# Antibody mutations at the surface of fluoroacetyl-CoA thioesterase

The target was a bacterial fluoroacetyl-CoA thioesterase: MEFNFKEGTSIFKEAKVTENDTALKMGSGDLEVYATPAMIALMENTAKSSVIHELPVGYTTVGIEMNVKHIKGSPVGANIKCSAILIKADGKKLFFDIEASDDEGPIGNGSHIRYVVNSDDFMKRIKI

The starting antibody Fv, numbered sequentially along each chain, was: VH: QITLKESGPTLVKPTQTLTLTCSFSGFSLDDVFVFVGWIRQPPGKALEWLALINWEDNKGHTTSLKTRLTISKDTSKNQVVLTMTNMDPVDTATYYCARLRHIKGAGVRVFDIWGQGTTVTVSS VL: ELVLTQPPSVSAAPGQKVTISCSGSSSIIEGLGVSWYQQLPGTAPKLLIYDNNKRPSGIPDRFSGSKSGTSATLGITGLQTGDEADYYCGTVSLASRYAVFGGGTELTVL

Every structure and outcome here came from comparing computer predictions, and none was measured.

## Heavy Val32 to Leu and Asn54 to Ile

As a result of these two mutations, predicted affinity fell far below that of the starting design, our reference. Heavy Val32 had grazed target Glu7 and Gly8, and heavy Asn54 target Ser10. The mutant could not be placed confidently, and such faint contacts did not explain the loss.

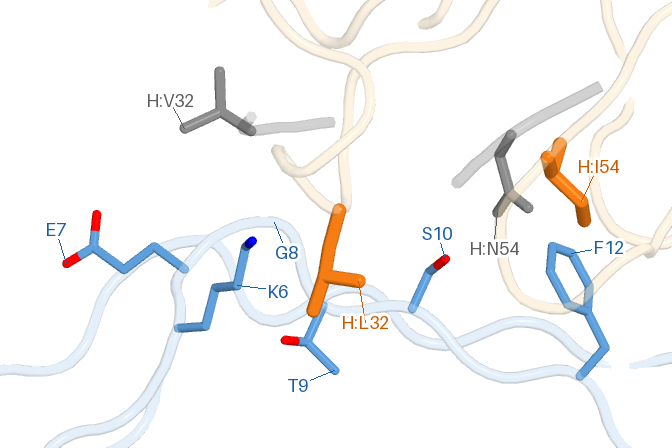
Heavy Val32 to Leu and Asn54 to Ile, overlaid on the reference pose near target Glu7, Gly8 and Ser10, with old side chains gray, new ones orange and target residues blue. Only one of the repeated predictions is pictured each time, with dashes for its possible hydrogen bonds; the description keeps to bonds found in a majority of the models.

## Heavy Glu56 to Arg, light Leu94 to Ile

The predicted effect of this pair was weaker binding, with no reliable pose. Heavy Glu56 had brushed target Ser10, while light Leu94 had rested on target Ile85 and hydrogen-bonded through its backbone to target Glu99. Either the charge reversal or isoleucine's branching near the backbone could have been responsible.

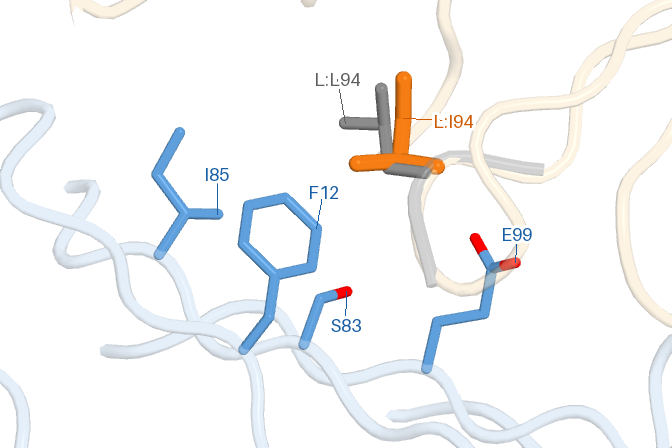
Light Leu94 to Ile beside target Ile85 and Glu99.

## Light Gly31 to Glu, Ser93 to Gly and Leu94 to Val

Carrying these mutations, the antibody was expected to attach far less firmly. Its pose was uncertain, but glycine removed the light Ser93 hydroxyl that had bonded to target Glu99 and Ser101. Valine shortened the side chain facing target Ile85, and glutamate added charge near target Ile71.

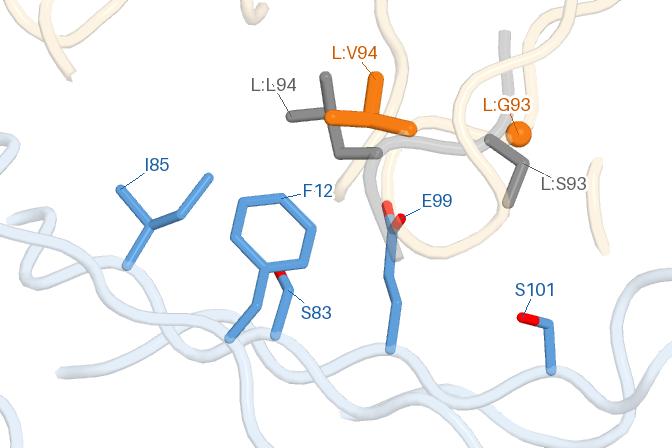
Light Leu94 to Val and Ser93 to Gly near target Ile85, Glu99 and Ser101.

## Heavy Phe33 to Tyr, light Val92 to Ser and Ala95 to Pro

Modelling placed this mutant below the reference, without a settled pose. Heavy Phe33 had lain against target Gly8, Ile85 and Ile87, and light Val92 had skimmed target Glu99. Light Ala95 had made a backbone hydrogen bond to that glutamate, which proline, lacking an amide hydrogen, may have broken.

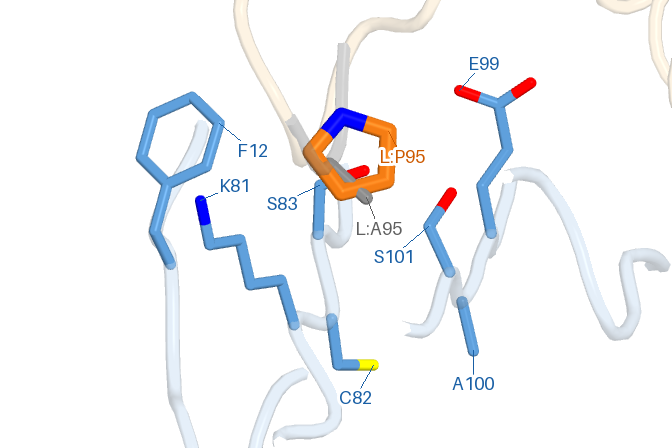
Light Ala95 to Pro among target Lys81, Cys82 and Glu99.

## Light Glu30 to Asp and Gly31 to Glu

With these mutations, computed affinity decreased. Light Glu30 had lacked a steady partner, and light Gly31 had only just reached target Ile71 and Asn109. No dependable pose emerged, though a carboxylate may have been a poor neighbour for the nonpolar isoleucine.

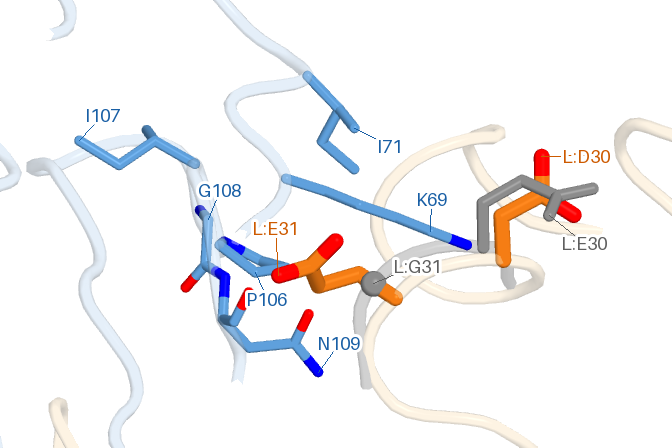
Light Gly31 to Glu and Glu30 to Asp near target Lys69, Ile71 and Asn109.

## Light Ser27 to Asn and Gly31 to Ser

Judged against the reference, this pair reduced predicted binding and left the pose unresolved. Light Ser27 had nestled against target Ile71, Lys72 and Pro106, where asparagine perhaps fitted less well. The new polar group at light position 31 could also have contributed.

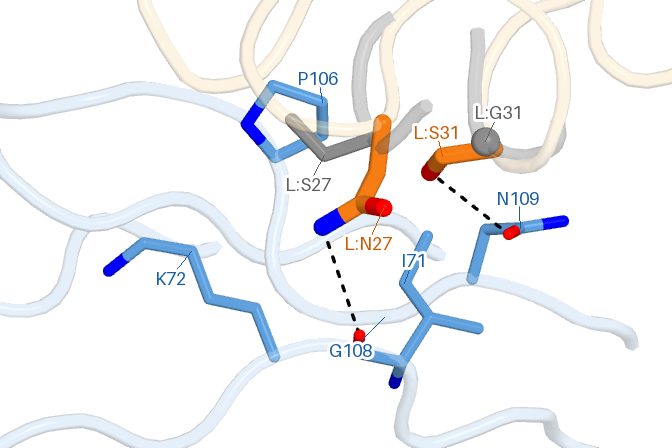
Light Ser27 to Asn and Gly31 to Ser beside target Ile71, Lys72 and Pro106.

## Heavy Val32 to Ile and Lys104 to Thr

This mutant was predicted to associate less readily than the reference. Heavy Lys104 had leaned on target Ile87, and threonine may have been too short to replace lysine's long hydrocarbon stem. Without a trustworthy pose, the part played by heavy Ile32 remained unclear.

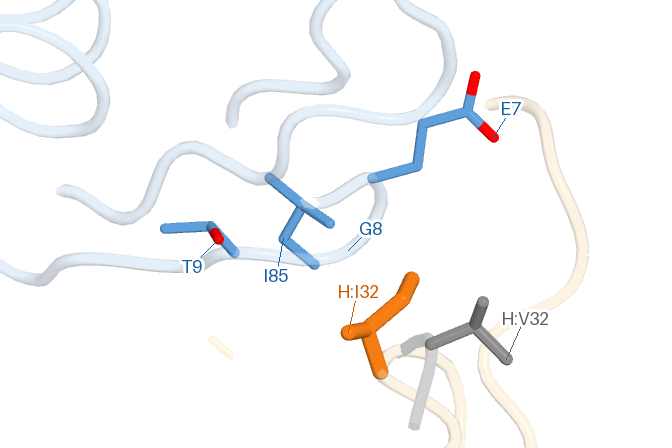
Heavy Val32 to Ile near target Glu7, Gly8 and Thr9.

## Heavy Phe33 to Tyr and Asn58 to Pro, light Ser96 to Arg

With this trio, the antibody was expected to hold on far less firmly, and its position was uncertain. Tyrosine added a hydroxyl to the ring that had faced target Ile85 and Ile87, while proline may have distorted the loop meeting target Phe12. Light Ser96 had made only glancing contact with target Lys81 and Ser101.

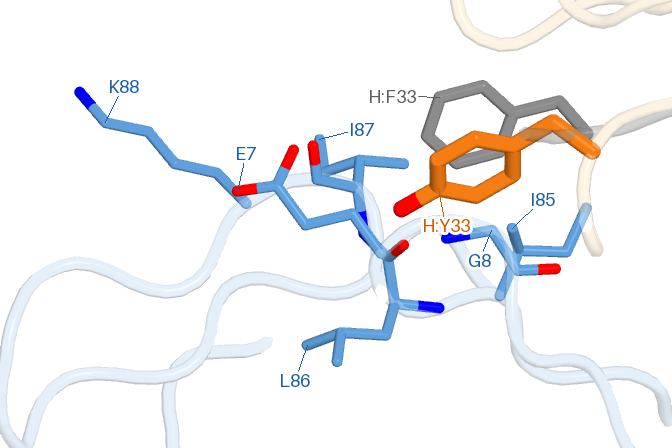
Heavy Phe33 to Tyr, overlaid on the reference pose, near target Gly8, Ile85 and Ile87.

## Heavy Val32 to Ile, light Leu94 to Val

The prediction ranked this pair below the reference, still the starting design, and gave no clear pose. A side chain branching close to the backbone again replaced light Leu94, possibly spoiling its fit against target Ile85. The heavy mutation's share could not be separated.

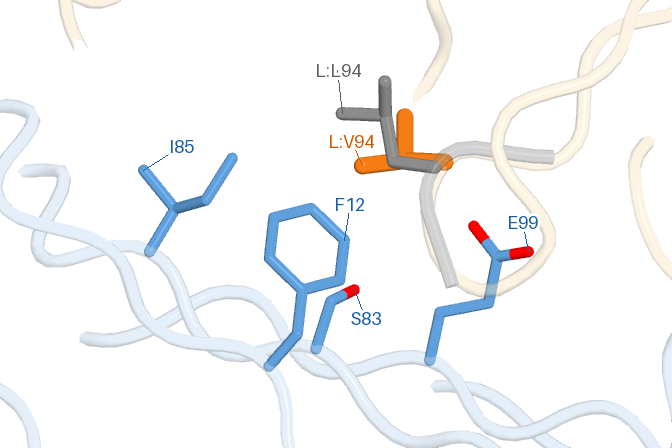
Light Leu94 to Val beside target Phe12, Ser83 and Ile85.

## Heavy Phe33 to Met, light Leu32 to Gly

These mutations raised predicted affinity, and the mutant became the reference. Heavy Met33 lay against target Glu7 and Gly8, giving up the ring's contacts with target Ile85 and Ile87. Light Gly32 lost leucine's packing against target Glu99 and scarcely reached target Pro106. Elsewhere, light Ser93 lost its bond to target Glu99. With contacts mostly lost, the improvement had no evident explanation.

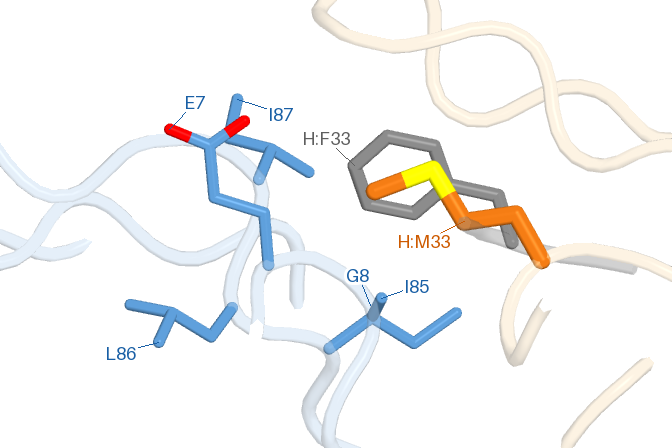
Heavy Phe33 to Met among target Glu7, Gly8, Ile85 and Ile87.

## Light Gly31 to Leu and Gly32 to Leu

The effect of the two leucines on modelled binding was an improvement, and both joined heavy Met33 in the reference. Light Leu31 kept glycine's backbone bond to target Asn109 and added packing across target Lys69, Ile71 and Pro106 through Asn109. Light Leu32 restored the starting contacts with target Glu99 and Pro106.

Covering this partly nonpolar patch plausibly helped, though neither leucine was tested alone. The heavy chain also gained contacts, including Trp55 against target Lys6.

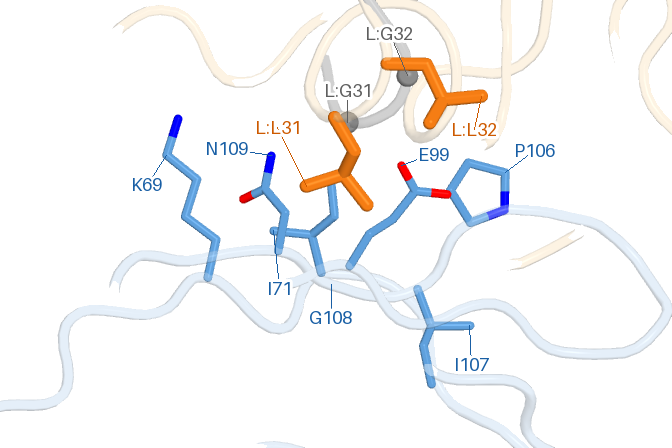
Light Gly31 to Leu and Gly32 to Leu near target Ile71, Glu99, Pro106 and Asn109.

## Light Leu31 to Val and Arg97 to Gly

The resulting antibody was predicted to associate far less readily, with no convincing pose. Valine probably could not span leucine's patch between target Lys69 and Asn109, and glycine removed the side chain that had rested on target Phe12.

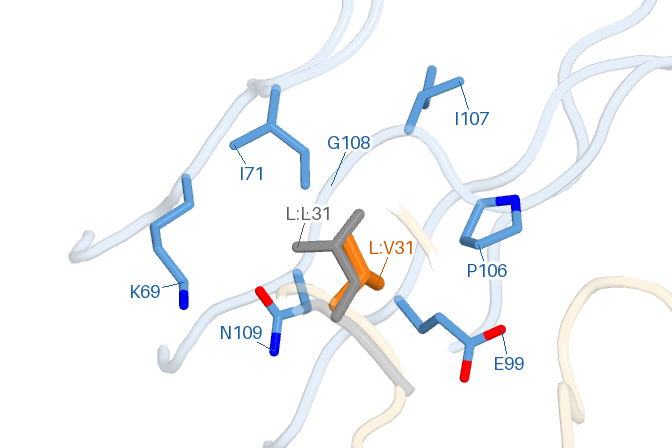
Light Leu31 to Val beside target Lys69, Ile71 and Asn109.

## Heavy Glu56 to Asp and Asn58 to Asp

Carrying both aspartates, the antibody was expected to attach much more weakly. Heavy Glu56 had hydrogen-bonded to the backbone and side chain of target Ser10. Aspartate, one carbon shorter, made no steady contact, suggesting that reach mattered.

Heavy Asp58 still met target Phe12, but put a charge beside its ring. Light Leu94 lost its own contact with that ring, and heavy Asp30 and Trp55 let go of target Lys6.

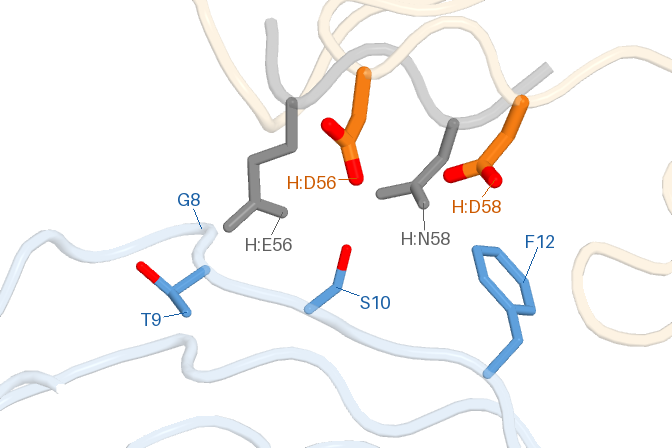
Heavy Glu56 to Asp and Asn58 to Asp near target Ser10 and Phe12.

## Heavy His102 to Phe, light Leu94 to Ile and Ala95 to Pro

Modelling put this mutant far below the reference and left its placement in doubt. Phenylalanine could not reproduce the hydrogen bond from heavy His102 to target Asp97. The light mutations may also have disturbed their loop's backbone bonds to target Ser83 and Glu99.

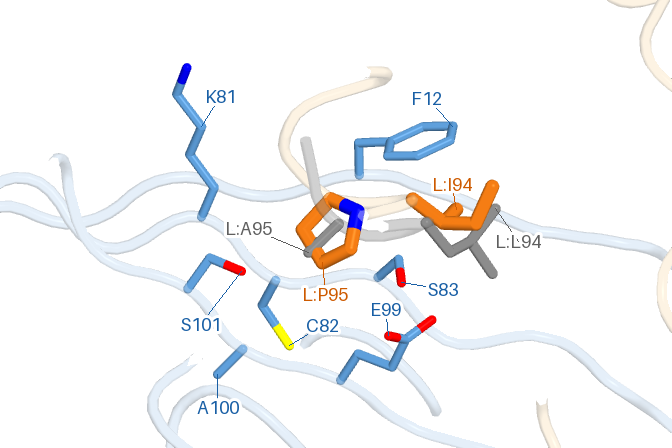
Light Leu94 to Ile and Ala95 to Pro beside target Phe12, Ser83 and Glu99.

## Heavy Met33 to Tyr, light Ser93 to Phe

As a result of these aromatic mutations, predicted affinity dropped sharply, and no firm pose emerged. Phenylalanine put bulk where light Ser93 had bonded to target Glu99 and Ser101. Tyrosine may have fitted less well than flexible methionine among target Glu7, Gly8, Ile85 and Ile87.

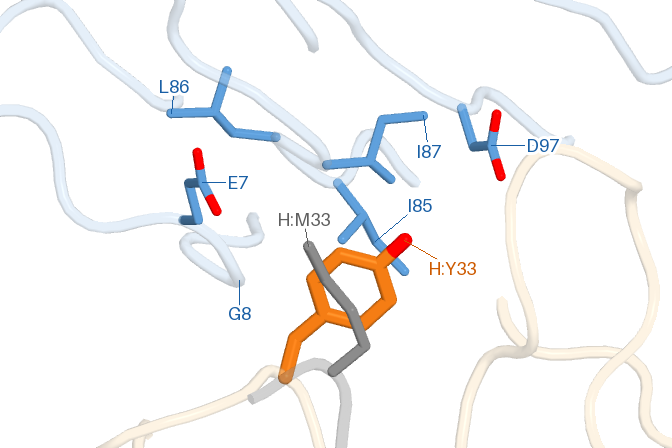
Heavy Met33 to Tyr among target Glu7, Gly8, Ile85 and Ile87.

## Heavy Val32 to Ile and Met33 to Arg, light Ser96 to Arg

Together these mutations improved predicted binding, and all three entered the reference. Heavy Ile32 packed against target Lys6, Gly8 and Thr9, where valine had lacked steady contact. Heavy Arg33 left target Ile85 and Ile87 but hydrogen-bonded to the backbone of target Glu7. Light Arg96 settled against target Ser101, which serine had only brushed.

Elsewhere, light Glu30 gained contact with target Lys69, while heavy Glu56 lost its bond to the target Ser10 backbone. Heavy Ile32 and light Arg96 had both appeared in losing mutants, so their value may have depended on their surroundings.

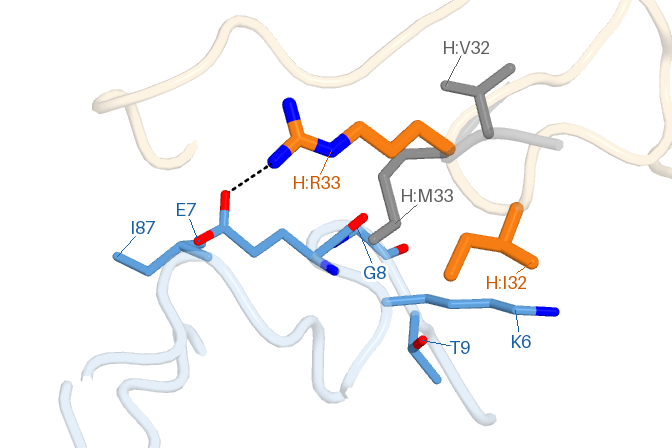
Heavy Val32 to Ile and Met33 to Arg near target Lys6 through Thr9, with the earlier antibody overlaid on the new pose.

## Light Ser27 to Ala and Arg96 to Tyr

This mutant was computed to associate far less readily than the reference. Light Ala27 kept little of serine's packing against target Ile71 and Pro106, and light Glu30 lost its packing against target Lys69 and Ile71. Yet light Tyr96 spread from target Ser101 to Asp103, Glu104 and Gly105, bonding to the Asp103 backbone. Losses around the first light-chain loop may have outweighed those gains.

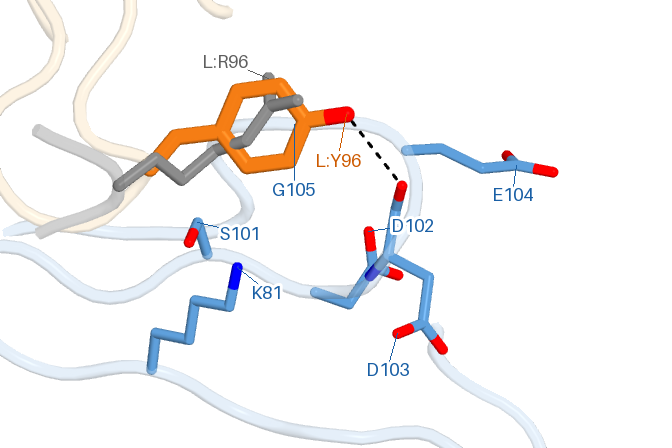
Light Arg96 to Tyr beside target Ser101, Asp103 and Glu104.

## What the target favored

The best design, predicted to bind far better than the start, carried heavy Val32 to Ile and Phe33 to Arg with light Gly31 to Leu and Ser96 to Arg: VH: QITLKESGPTLVKPTQTLTLTCSFSGFSLDDIRVFVGWIRQPPGKALEWLALINWEDNKGHTTSLKTRLTISKDTSKNQVVLTMTNMDPVDTATYYCARLRHIKGAGVRVFDIWGQGTTVTVSS VL: ELVLTQPPSVSAAPGQKVTISCSGSSSIIELLGVSWYQQLPGTAPKLLIYDNNKRPSGIPDRFSGSKSGTSATLGITGLQTGDEADYYCGTVSLARRYAVFGGGTELTVL

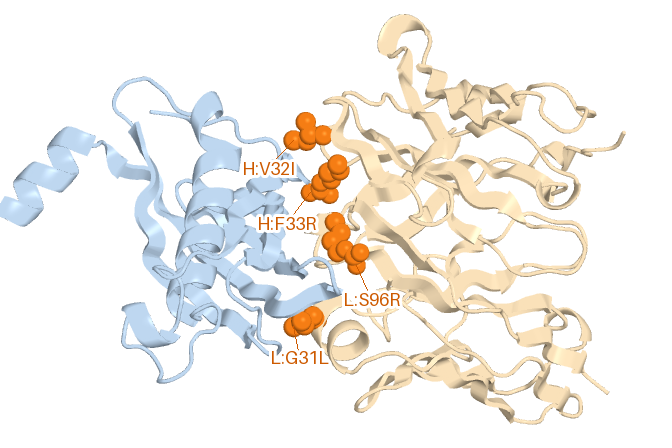
The final complex, with the target pale blue, the antibody pale orange and side chains differing from the start as orange spheres.

The final interface was modelled with moderate confidence, and mutations always came in groups, so preferences at single positions remained inferences.

On the light chain, the predictions favored leucines at 31 and 32 around target Pro106, supported by Ser27 and a salt bridge from Glu30 to target Lys69. Target Glu99 drew hydrogen bonds from the small, polar light Ser93 and the backbones of light Leu94 and Ala95, plus a salt bridge from heavy Arg109. Long arginines at light 96 and 97 covered target Ser101 and Phe12.

On the heavy chain, they favored nonpolar Ile32 and the hydrogen-bond donor Arg33 around target Gly8, neutral Asn58 against target Phe12, and His102 against target Ile85 and Ile87.

They disfavored combinations with tyrosine at heavy 33, shorter side chains at heavy 56 or 104, glutamate, serine or valine at light 31, isoleucine or valine at light 94, proline at light 95, or the loss of serine at light 27 or 93.